Researcher: The target is FeoA, a ferrous iron uptake protein from Eubacteriales, and the binder is an antibody Fv.

Target sequence: MKTLKDVKPGQSAVVDKVLVTGTAKGRLMAMGVLKGATIGVVKVAPLGDPIEVQIKGYNLSFRKSEAEQIMVL

Starting binder: VH: QVQLVQSGAEVKKPGASVKVSCKASGYNVTDYFMHWVRQAPGQGLEWVGWILFDEGDTFYAQKFRGRVTMTRDTSISTAYMELSRLRSDDTAVYYCARQDILDNRQDLDYWGRGTLVTVSS VL: QAVLTQPPSVSGAPGQRVTISCTGSSSNIGAGFSVHWYQQLPGTAPKLLIYGNNNRPSGVPDRFSGSKSGTSASLAITGLQAEDEADYYCQSLDISTAGTVFGGGTQLTVL

A model of the two together, with the target as the first chain:
């Protein structure tokens, strides 16, 4: 199972699905994490956490635990 | 020619529920969020939440969690918002408005005419 | 509660320039989210006026313009006309709630 955590800096991936349900899923979807969305990994902090990504023309930081909940193709 | 056609005005008593509909046409509803936004008389816009037609995912503003339920019927391109345990301060015009799922803009580019819900004793 | 602050009212004479501010915070505009503007003519639904900070939908005159800097945004209206008399709302996304937030609205009066 490939997740956003497995995507290296400078690479992009297309979201397949979000592994959480309910409000946590809705929060990710509201931030642009939806099936078919392209997420680019900008950089990863020295300890592997957080992960800075670009979505919909803005940057977000994900915790490693959040990135593990986002399946990619 | 995008259209969002909303159901007619409703008059309700405190404690009742109301269900407002929004029928979409002129585009593929599965490409958009449907938002609900309300406006009390003389007041500003207040976001209620959104629903996604494809799998029915919803996300509500915290103020409305526990009282609002959003549903949809994709076969007739119609979204619904139900608000329960109505109070007089729920009196407002309720708008549906769409947002493109994959666009990086996140704006509400088309709005229904609104549905007036009046809650009075 | 909306955290985007707008002046409650502004006014101008025909032909003049007016600006409407929209002040947010690091959790919305300052997080890099776009600002959108809506015009609401009396008795009507809001209509998208400016999207993505500074883009005009088809049919919106170029005398309407938007900008964003830091945690704030601004709508400018030049060549003010009587038909511009309306309420104006800014809108953005808020990272802390993951929800849509609106400004409180600004009533523009054309004198």
């Amino acid at each position: 199972m490939k997740t956003l955590k497995d995507v290296k800096p400078g690479q992009s991936a297309v979201v397949d699905k979000v592994l959480v349900t309910g409000t946590a899923k809705g929060r990710l979807m509201a931030m642009g994490v939806l099936k078919g969305a392209t997420i680019g990994v900008v950089k990863v902090a020295p300890l592997g956490d957080p992960i800075e990504v670009q979505i919909k023309g803005y940057n977000l930081s994900f915790r490693k635990s959040e990135a593990e909940q986002i399946m990619v193709l | 020619q995008v259209q969002l056609v909303q159901s007619g005005a409703e008059v309700k008593k405190p404690g009742a529920s109301v269900k407002v509909s929004c029928k979409a046409s002129g585009y593929n509803v599965t490409d958009y969020f449907m938002h609900w936004v309300r406006q009390a008389p003389g007041q500003g816009l207040e976001w209620v939440g959104w629903i996604l037609f494809d799998e029915g995912d919803t996300f509500y503003a915290q103020k409305f969690r526990g009282r609002v339920t959003m549903t949809r019927d994709t076969s007739i391109s119609t979204a619904y918002m139900e608000l329960s345990r109505l109070r007089s301060d729920d009196t407002a015009v309720y708008y549906c408005a769409r947002q493109d799922i994959l666009d990086n803009r996140q704006d509400l580019d088309y709005w229904g005419r609104g549905t007036l819900v009046t809650v009075s004793s | 509660q909306a955290v985007l602050t707008q002046p409650p009212s502004v006014s101008g004479a025909p032909g003049q320039r007016v600006t409407i501010s929209c002040t947010g915070s690091s959790s919305n505009i300052g997080a890099g989210f776009s600002v959108h503007w809506y015009q609401q003519l009396p008795g009507t639904a809001p209509k998208l006026l400016i999207y993505g900070n500074n883009n005009r939908p088809s049919g919106v005159p170029d005398r309407f313009s938007g900008s964003k800097s830091g945690t704030s945004a601004s709508l400018a209206i030049t060549g003010l006309q009587a038909e511009d008399e309306a309420d104006y709302y800014c809108q953005s996304l808020d990272i802390s709630t993951a929800g849509t937030v609106f400004g409180g609205g600004t009533q523009l009066t054309v004198l």

What does the site look like?

Modeller: It spans a helix bearing K25, G26, R27, M29, A30 and M31, a loop carrying L34, and a stretch of strand and loop from I55 to L60. Numbering is sequential along each chain; binder residues are marked VH or VL, and unmarked ones are the target's. Every structure and binding change here is a computed prediction, not an experimental observation.

Initially, CDR-H2 and CDR-L3 cover the helix, CDR-H3 reaches L34, K56 and Y58, and VL F33 lies against M31 and Y58.

Researcher: Does VL F33L disrupt association with the target?

Modeller: No, predicted association is essentially unaffected. Leucine keeps the packing against Y58 and gives up M31, so the aromatic ring seems dispensable. The starting design remains the incumbent, our best so far.

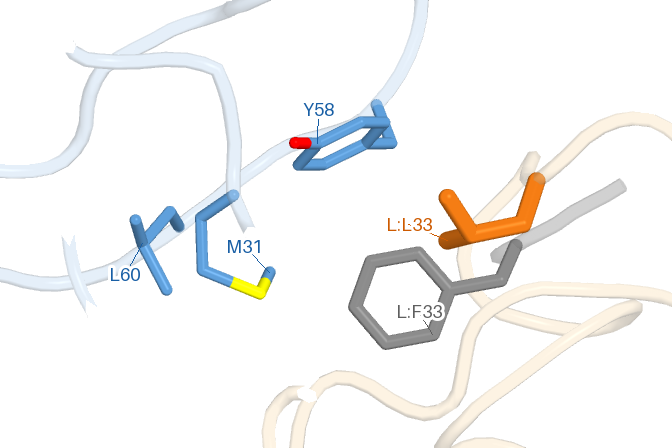
VL F33L beside target M31, Y58 and L60, with the old side chain gray, the new one orange and target residues blue. Here and below, any dashes link polar atoms that lie close in one sampled model; the description keeps to bonds found in a majority of the models.

Researcher: What's the likely effect of VH Q106H with VL I95K?

Modeller: A predicted gain in binding, making this mutant the incumbent. VH H106 only grazes Y58, whose hydrogen bond passes to VH N104. VL K95 keeps the backbone hydrogen bond to R27 but loses packing against M31 and L60, while VH D57 gains packing against K25. These trades don't clearly explain the gain, and neither replacement can take sole credit.

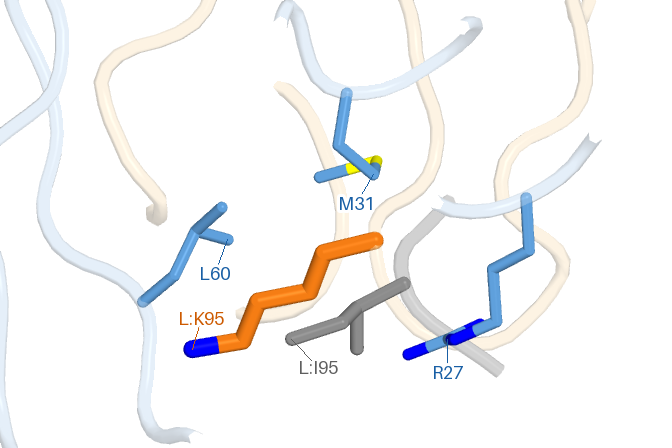
VL I95K beside target R27, M31 and L60.

Researcher: Would a mutant with VH T58N and VH F59H outcompete the incumbent?

Modeller: No, it is expected to lose. Histidine retains phenylalanine's contacts with G26 and R27 but misses A30, and asparagine loses threonine's faint touch on G26. A smaller, more polar ring may cover the helix less well.

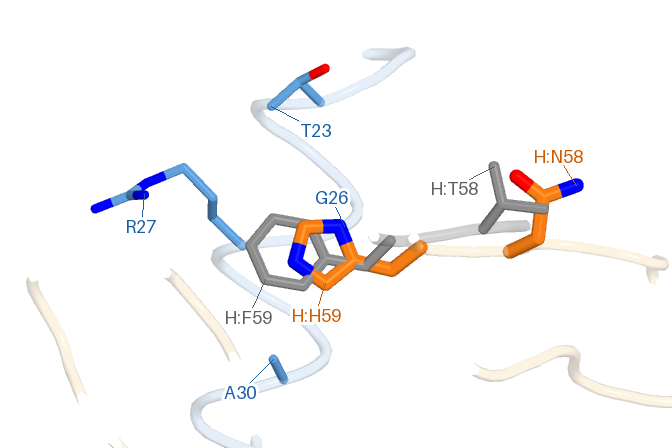
VH F59H and VH T58N near target T23, G26, R27 and A30.

Researcher: Do VH F33L, VH D103R, VH N104V and VL S96T together disrupt association?

Modeller: Yes, severely, in the prediction. VH L33 loses the packing against L34, and VH V104 cannot supply asparagine's hydrogen bond to Y58. Those losses may outweigh the backbone bond VH R103 gains to K56. VL T96 preserves the one to R27.

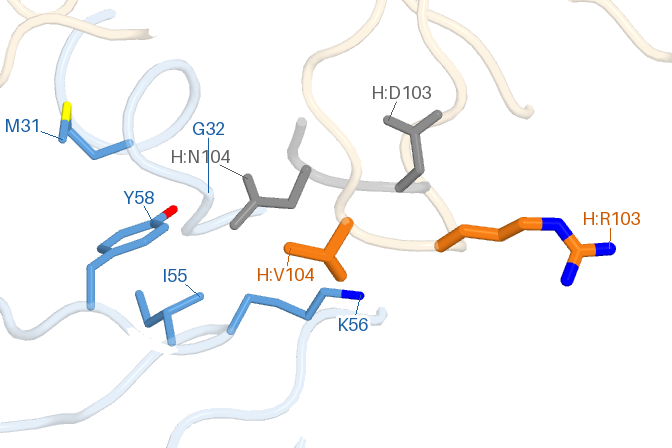
VH N104V and VH D103R near target I55, K56 and Y58.

Researcher: What is VH I101V likely to do?

Modeller: It improves modelled binding and joins the incumbent. Valine is one carbon smaller, but both residues rest against L34, so the contacts leave the gain unexplained.

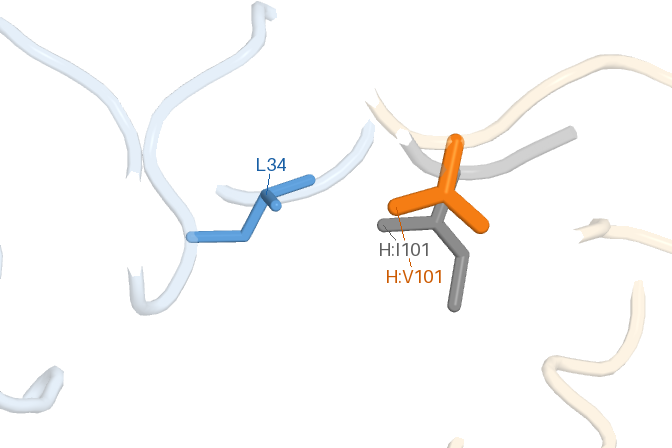
VH I101V beside target L34.

Researcher: Would the VL G32I mutant beat the incumbent?

Modeller: No, it is predicted to lose badly. Glycine skims G57 and Y58; isoleucine packs against Y58, but VH N104 and VH H106 both lose their hydrogen bonds to that tyrosine. The added bulk may disturb how it meets CDR-H3.

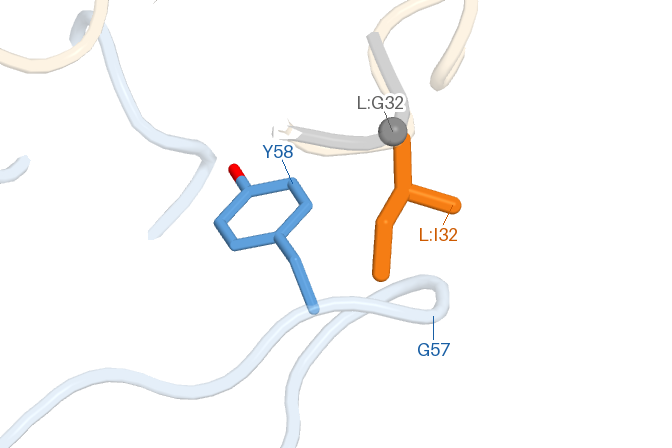
VL G32I near target G57 and Y58, with the old binder overlaid on the new pose.

Researcher: Does combining VH L52F, VL A31G, VL F33L and VL S34D disrupt association?

Modeller: No, predicted association is promoted, and all four enter the incumbent. VH F52 packs against M29, which leucine hardly reached, and aromatic rings generally suit methionine. VL G31 brushes Y58, VL L33 again gives up M31, and VL D34 makes no lasting contact. Elsewhere, VH F33 gains M29 and VL K95 gains M31, though VH N104 loses some contacts. Better helix coverage may explain the result, but only VL F33L has appeared alone, with no real effect.

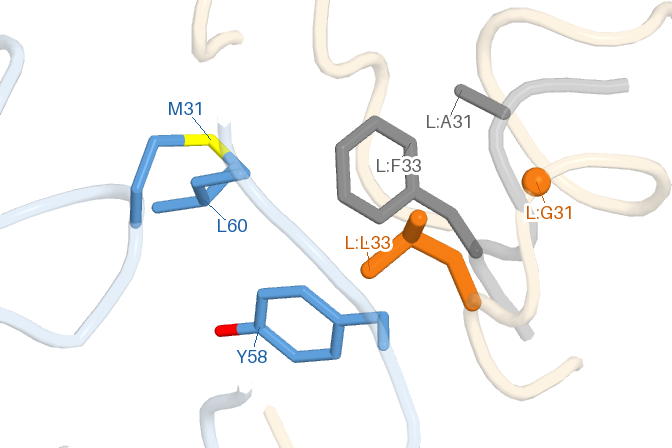
VL F33L and VL A31G near target M31, Y58 and L60.

Researcher: What's the likely effect of VH W50V, VH N104Y, VL L93M and VL D94F?

Modeller: A large predicted loss in binding. The mutant cannot be placed reliably on the target, so its contacts are unknown. In the incumbent, VH W50 covers G26, M29 and A30, VH N104 engages K56 and Y58, and VL L93 rests on M31, which VL D94 grazes. Valine could hardly fill tryptophan's space, though any of the four may contribute.

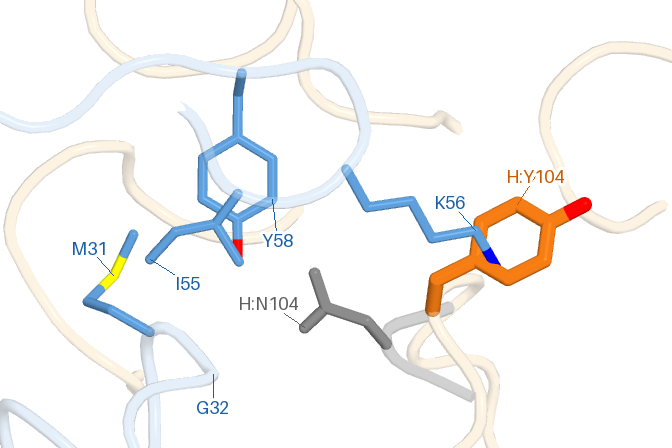
VH N104Y near target M31, K56 and Y58, with the mutant overlaid on the earlier design's pose.

Researcher: Would VH F59S, VH N104V, VH H106Y and VL L93F together outcompete the incumbent?

Modeller: No, the mutant is expected to fall far behind. Serine abandons T23, G26, R27 and A30, and valine drops the hydrogen bond to Y58. VH Y106 bonds to Y58 and the M31 backbone, and VL F93 adds A30, but these apparently cannot compensate.

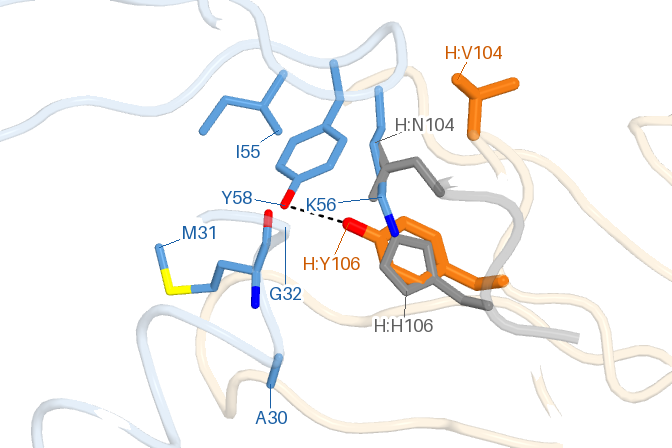
VH H106Y and VH N104V near target M31, K56 and Y58.

Researcher: Does VL G32H with VL K95N disrupt association?

Modeller: Yes, modelled association suffers greatly. Lysine packs against M31 and L60 and makes backbone hydrogen bonds with R27 and N59; asparagine manages only glancing contacts, perhaps because it lacks lysine's long hydrocarbon stem. The histidine finds no stable partner and may share the blame.

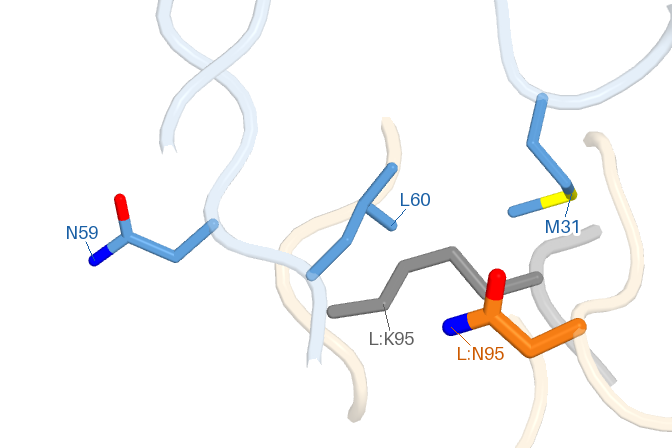
VL K95N beside target M31, N59 and L60.

Researcher: What should we expect from VH L102W?

Modeller: No real change in predicted binding, so the incumbent stays. Leucine grazes L34 and K35, whereas tryptophan settles against L34. Extra packing on this loop seems to bring little.

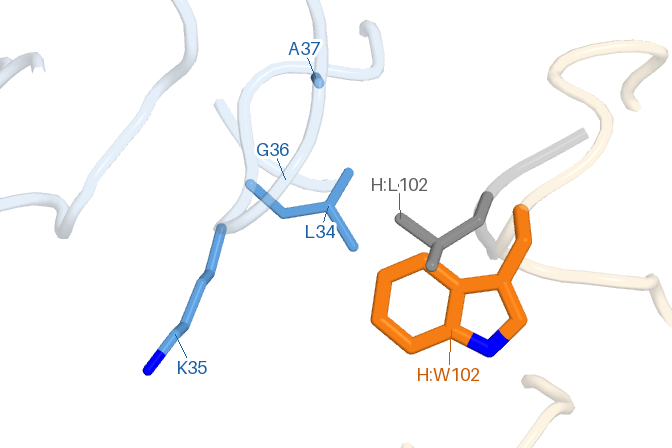
VH L102W beside target L34, K35, G36 and A37.

Researcher: Would VH D100G win against the incumbent?

Modeller: No, it is predicted to lose. Neither residue steadily contacts the target, yet VH D103 and VL K95 lose their backbone bonds to K56 and R27, and A30 trades VH F59 for VH H106. Aspartate may support a CDR-H3 shape that flexible glycine relaxes.

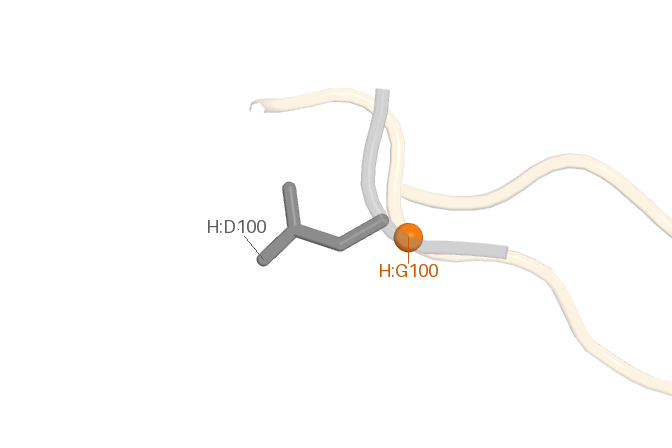
VH D100G, with no target residue near enough to draw.

Researcher: Do VH F52R and VL G31L disrupt association?

Modeller: Yes, sharply, by prediction. Arginine still lies against M29 and leucine only skims G57, Y58 and N59, but hydrogen bonds from VH N104 to Y58 and VL K95 to N59 disappear. Charge beside methionine or bulk in CDR-L1 could be responsible.

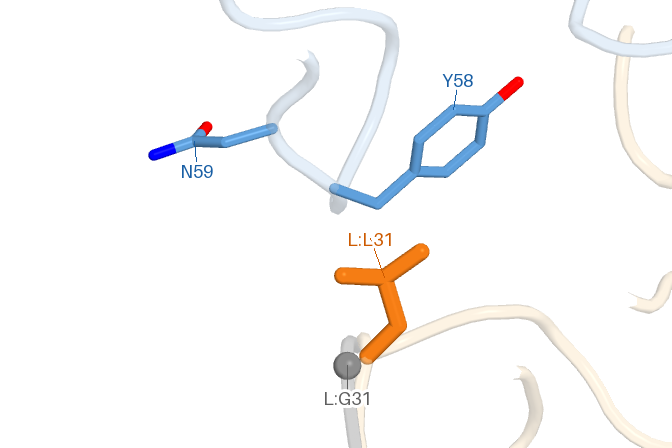
VL G31L near target Y58 and N59.

Researcher: What's the likely effect of VL D94W with VL A98E?

Modeller: A steep fall in computed binding. Alanine nestles against R27 and M31, whereas neither new residue holds a contact, and VL K95 loses its R27 bond and M31 packing. Glutamate might seem a natural partner for R27, but this spot may only have room for something small.

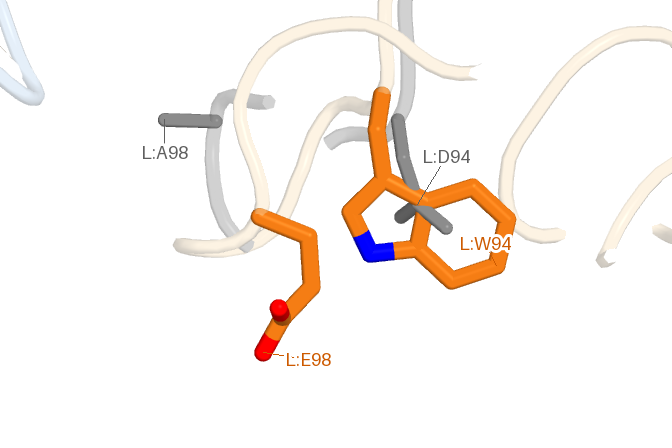
VL A98E and VL D94W, with the old binder overlaid on the new pose and no target residue near enough to draw.

Researcher: Would a mutant carrying VH F59G, VH N104Y, VH R105I and VL G32A outcompete the incumbent?

Modeller: No, it is expected to lose by a wide margin. Glycine forfeits all of phenylalanine's helix packing, and tyrosine reaches A37 and K56 but drops the Y58 hydrogen bond; both losses plausibly matter. Isoleucine loses a faint K56 contact, while alanine adds packing against Y58.

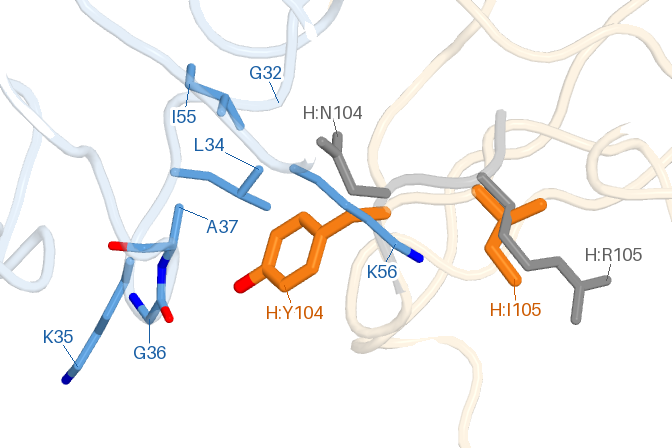
VH N104Y and VH R105I near target L34, A37 and K56.

Researcher: Does VH V101I disrupt association?

Modeller: No, predicted association is about the same, and the incumbent keeps valine. Either residue packs against L34, which VH F33 now also reaches. Valine's earlier advantage may therefore depend on the surrounding residues.

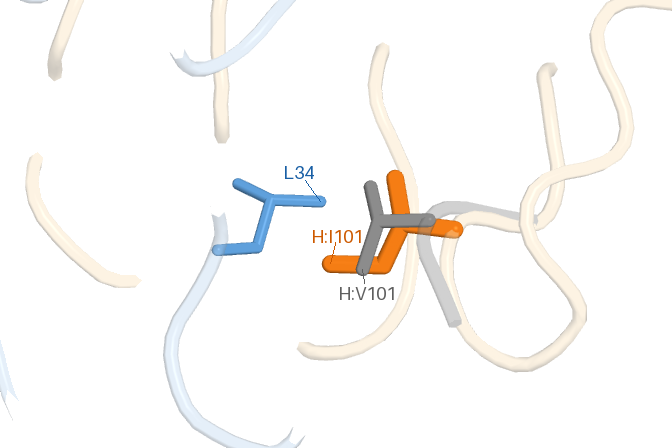
VH V101I beside target L34.

Researcher: What's likely with VH F52Y, VH N104W, VL G32W and VL D94V?

Modeller: A large loss in modelled binding. VH Y52 keeps M29, VH W104 lies against G32 and K56, VL W32 meets Y58, and VL V94 loses a faint touch on M31. Hydrogen bonds to Y58, K56 and R27 are lost, suggesting that the bulky rings displace polar contacts.

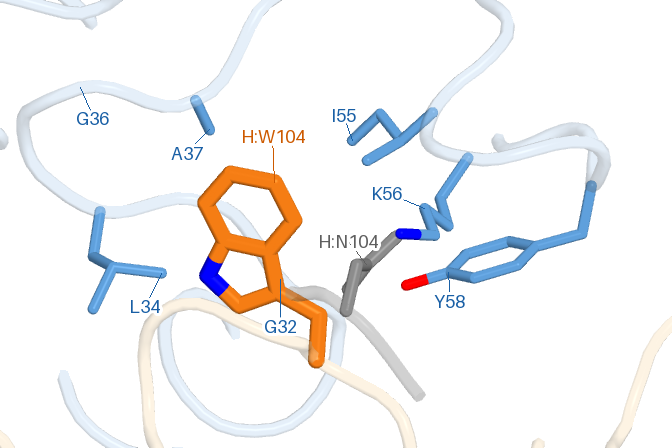
VH N104W near target G32, K56 and Y58.

Researcher: Which design is best overall?

Modeller: The incumbent carrying VH L52F, VH I101V, VH Q106H, VL A31G, VL F33L, VL S34D and VL I95K. It is predicted to bind far better than the start, and its interface is modelled with confidence.

Final binder: VH: QVQLVQSGAEVKKPGASVKVSCKASGYNVTDYFMHWVRQAPGQGLEWVGWIFFDEGDTFYAQKFRGRVTMTRDTSISTAYMELSRLRSDDTAVYYCARQDVLDNRHDLDYWGRGTLVTVSS VL: QAVLTQPPSVSGAPGQRVTISCTGSSSNIGGGLDVHWYQQLPGTAPKLLIYGNNNRPSGVPDRFSGSKSGTSASLAITGLQAEDEADYYCQSLDKSTAGTVFGGGTQLTVL

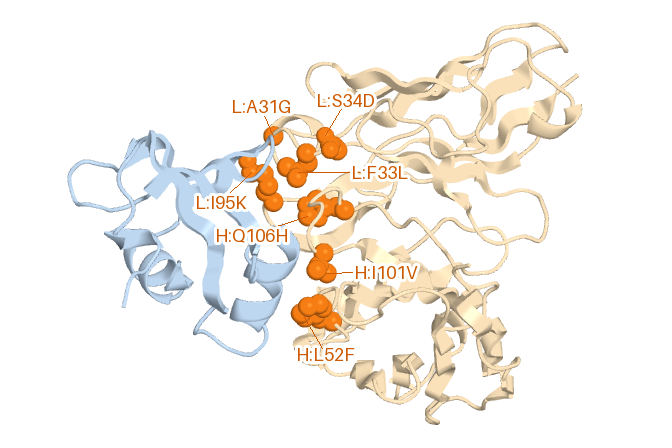
The final complex, with the target pale blue, the binder pale orange and side chains that differ from the start as orange spheres.

Researcher: What does this target want from a binder?

Modeller: The predictions favor aromatic cover for the helix, with VH W50 and VH F59 over G26 and A30, and VH F33 and VH F52 against M29. Acidic VH E55 and VH D57 pair with K25. Around M31, they favor hydrophobic VL L93, small VL A98 and long VL K95. Y58 takes hydrogen bonds from VH N104 and VH H106 and packing from VL L33, while L34 accepts valine or isoleucine at VH 101.

They argue against bulk at VL G32 and glycine at VH D100, although neither position has much contact in the final design. Replacing VH F59 or VH N104 also consistently fares worse, though always alongside other replacements. Overall, the predictions favor covering the helix while preserving the hydrogen bonds to R27, K56 and Y58.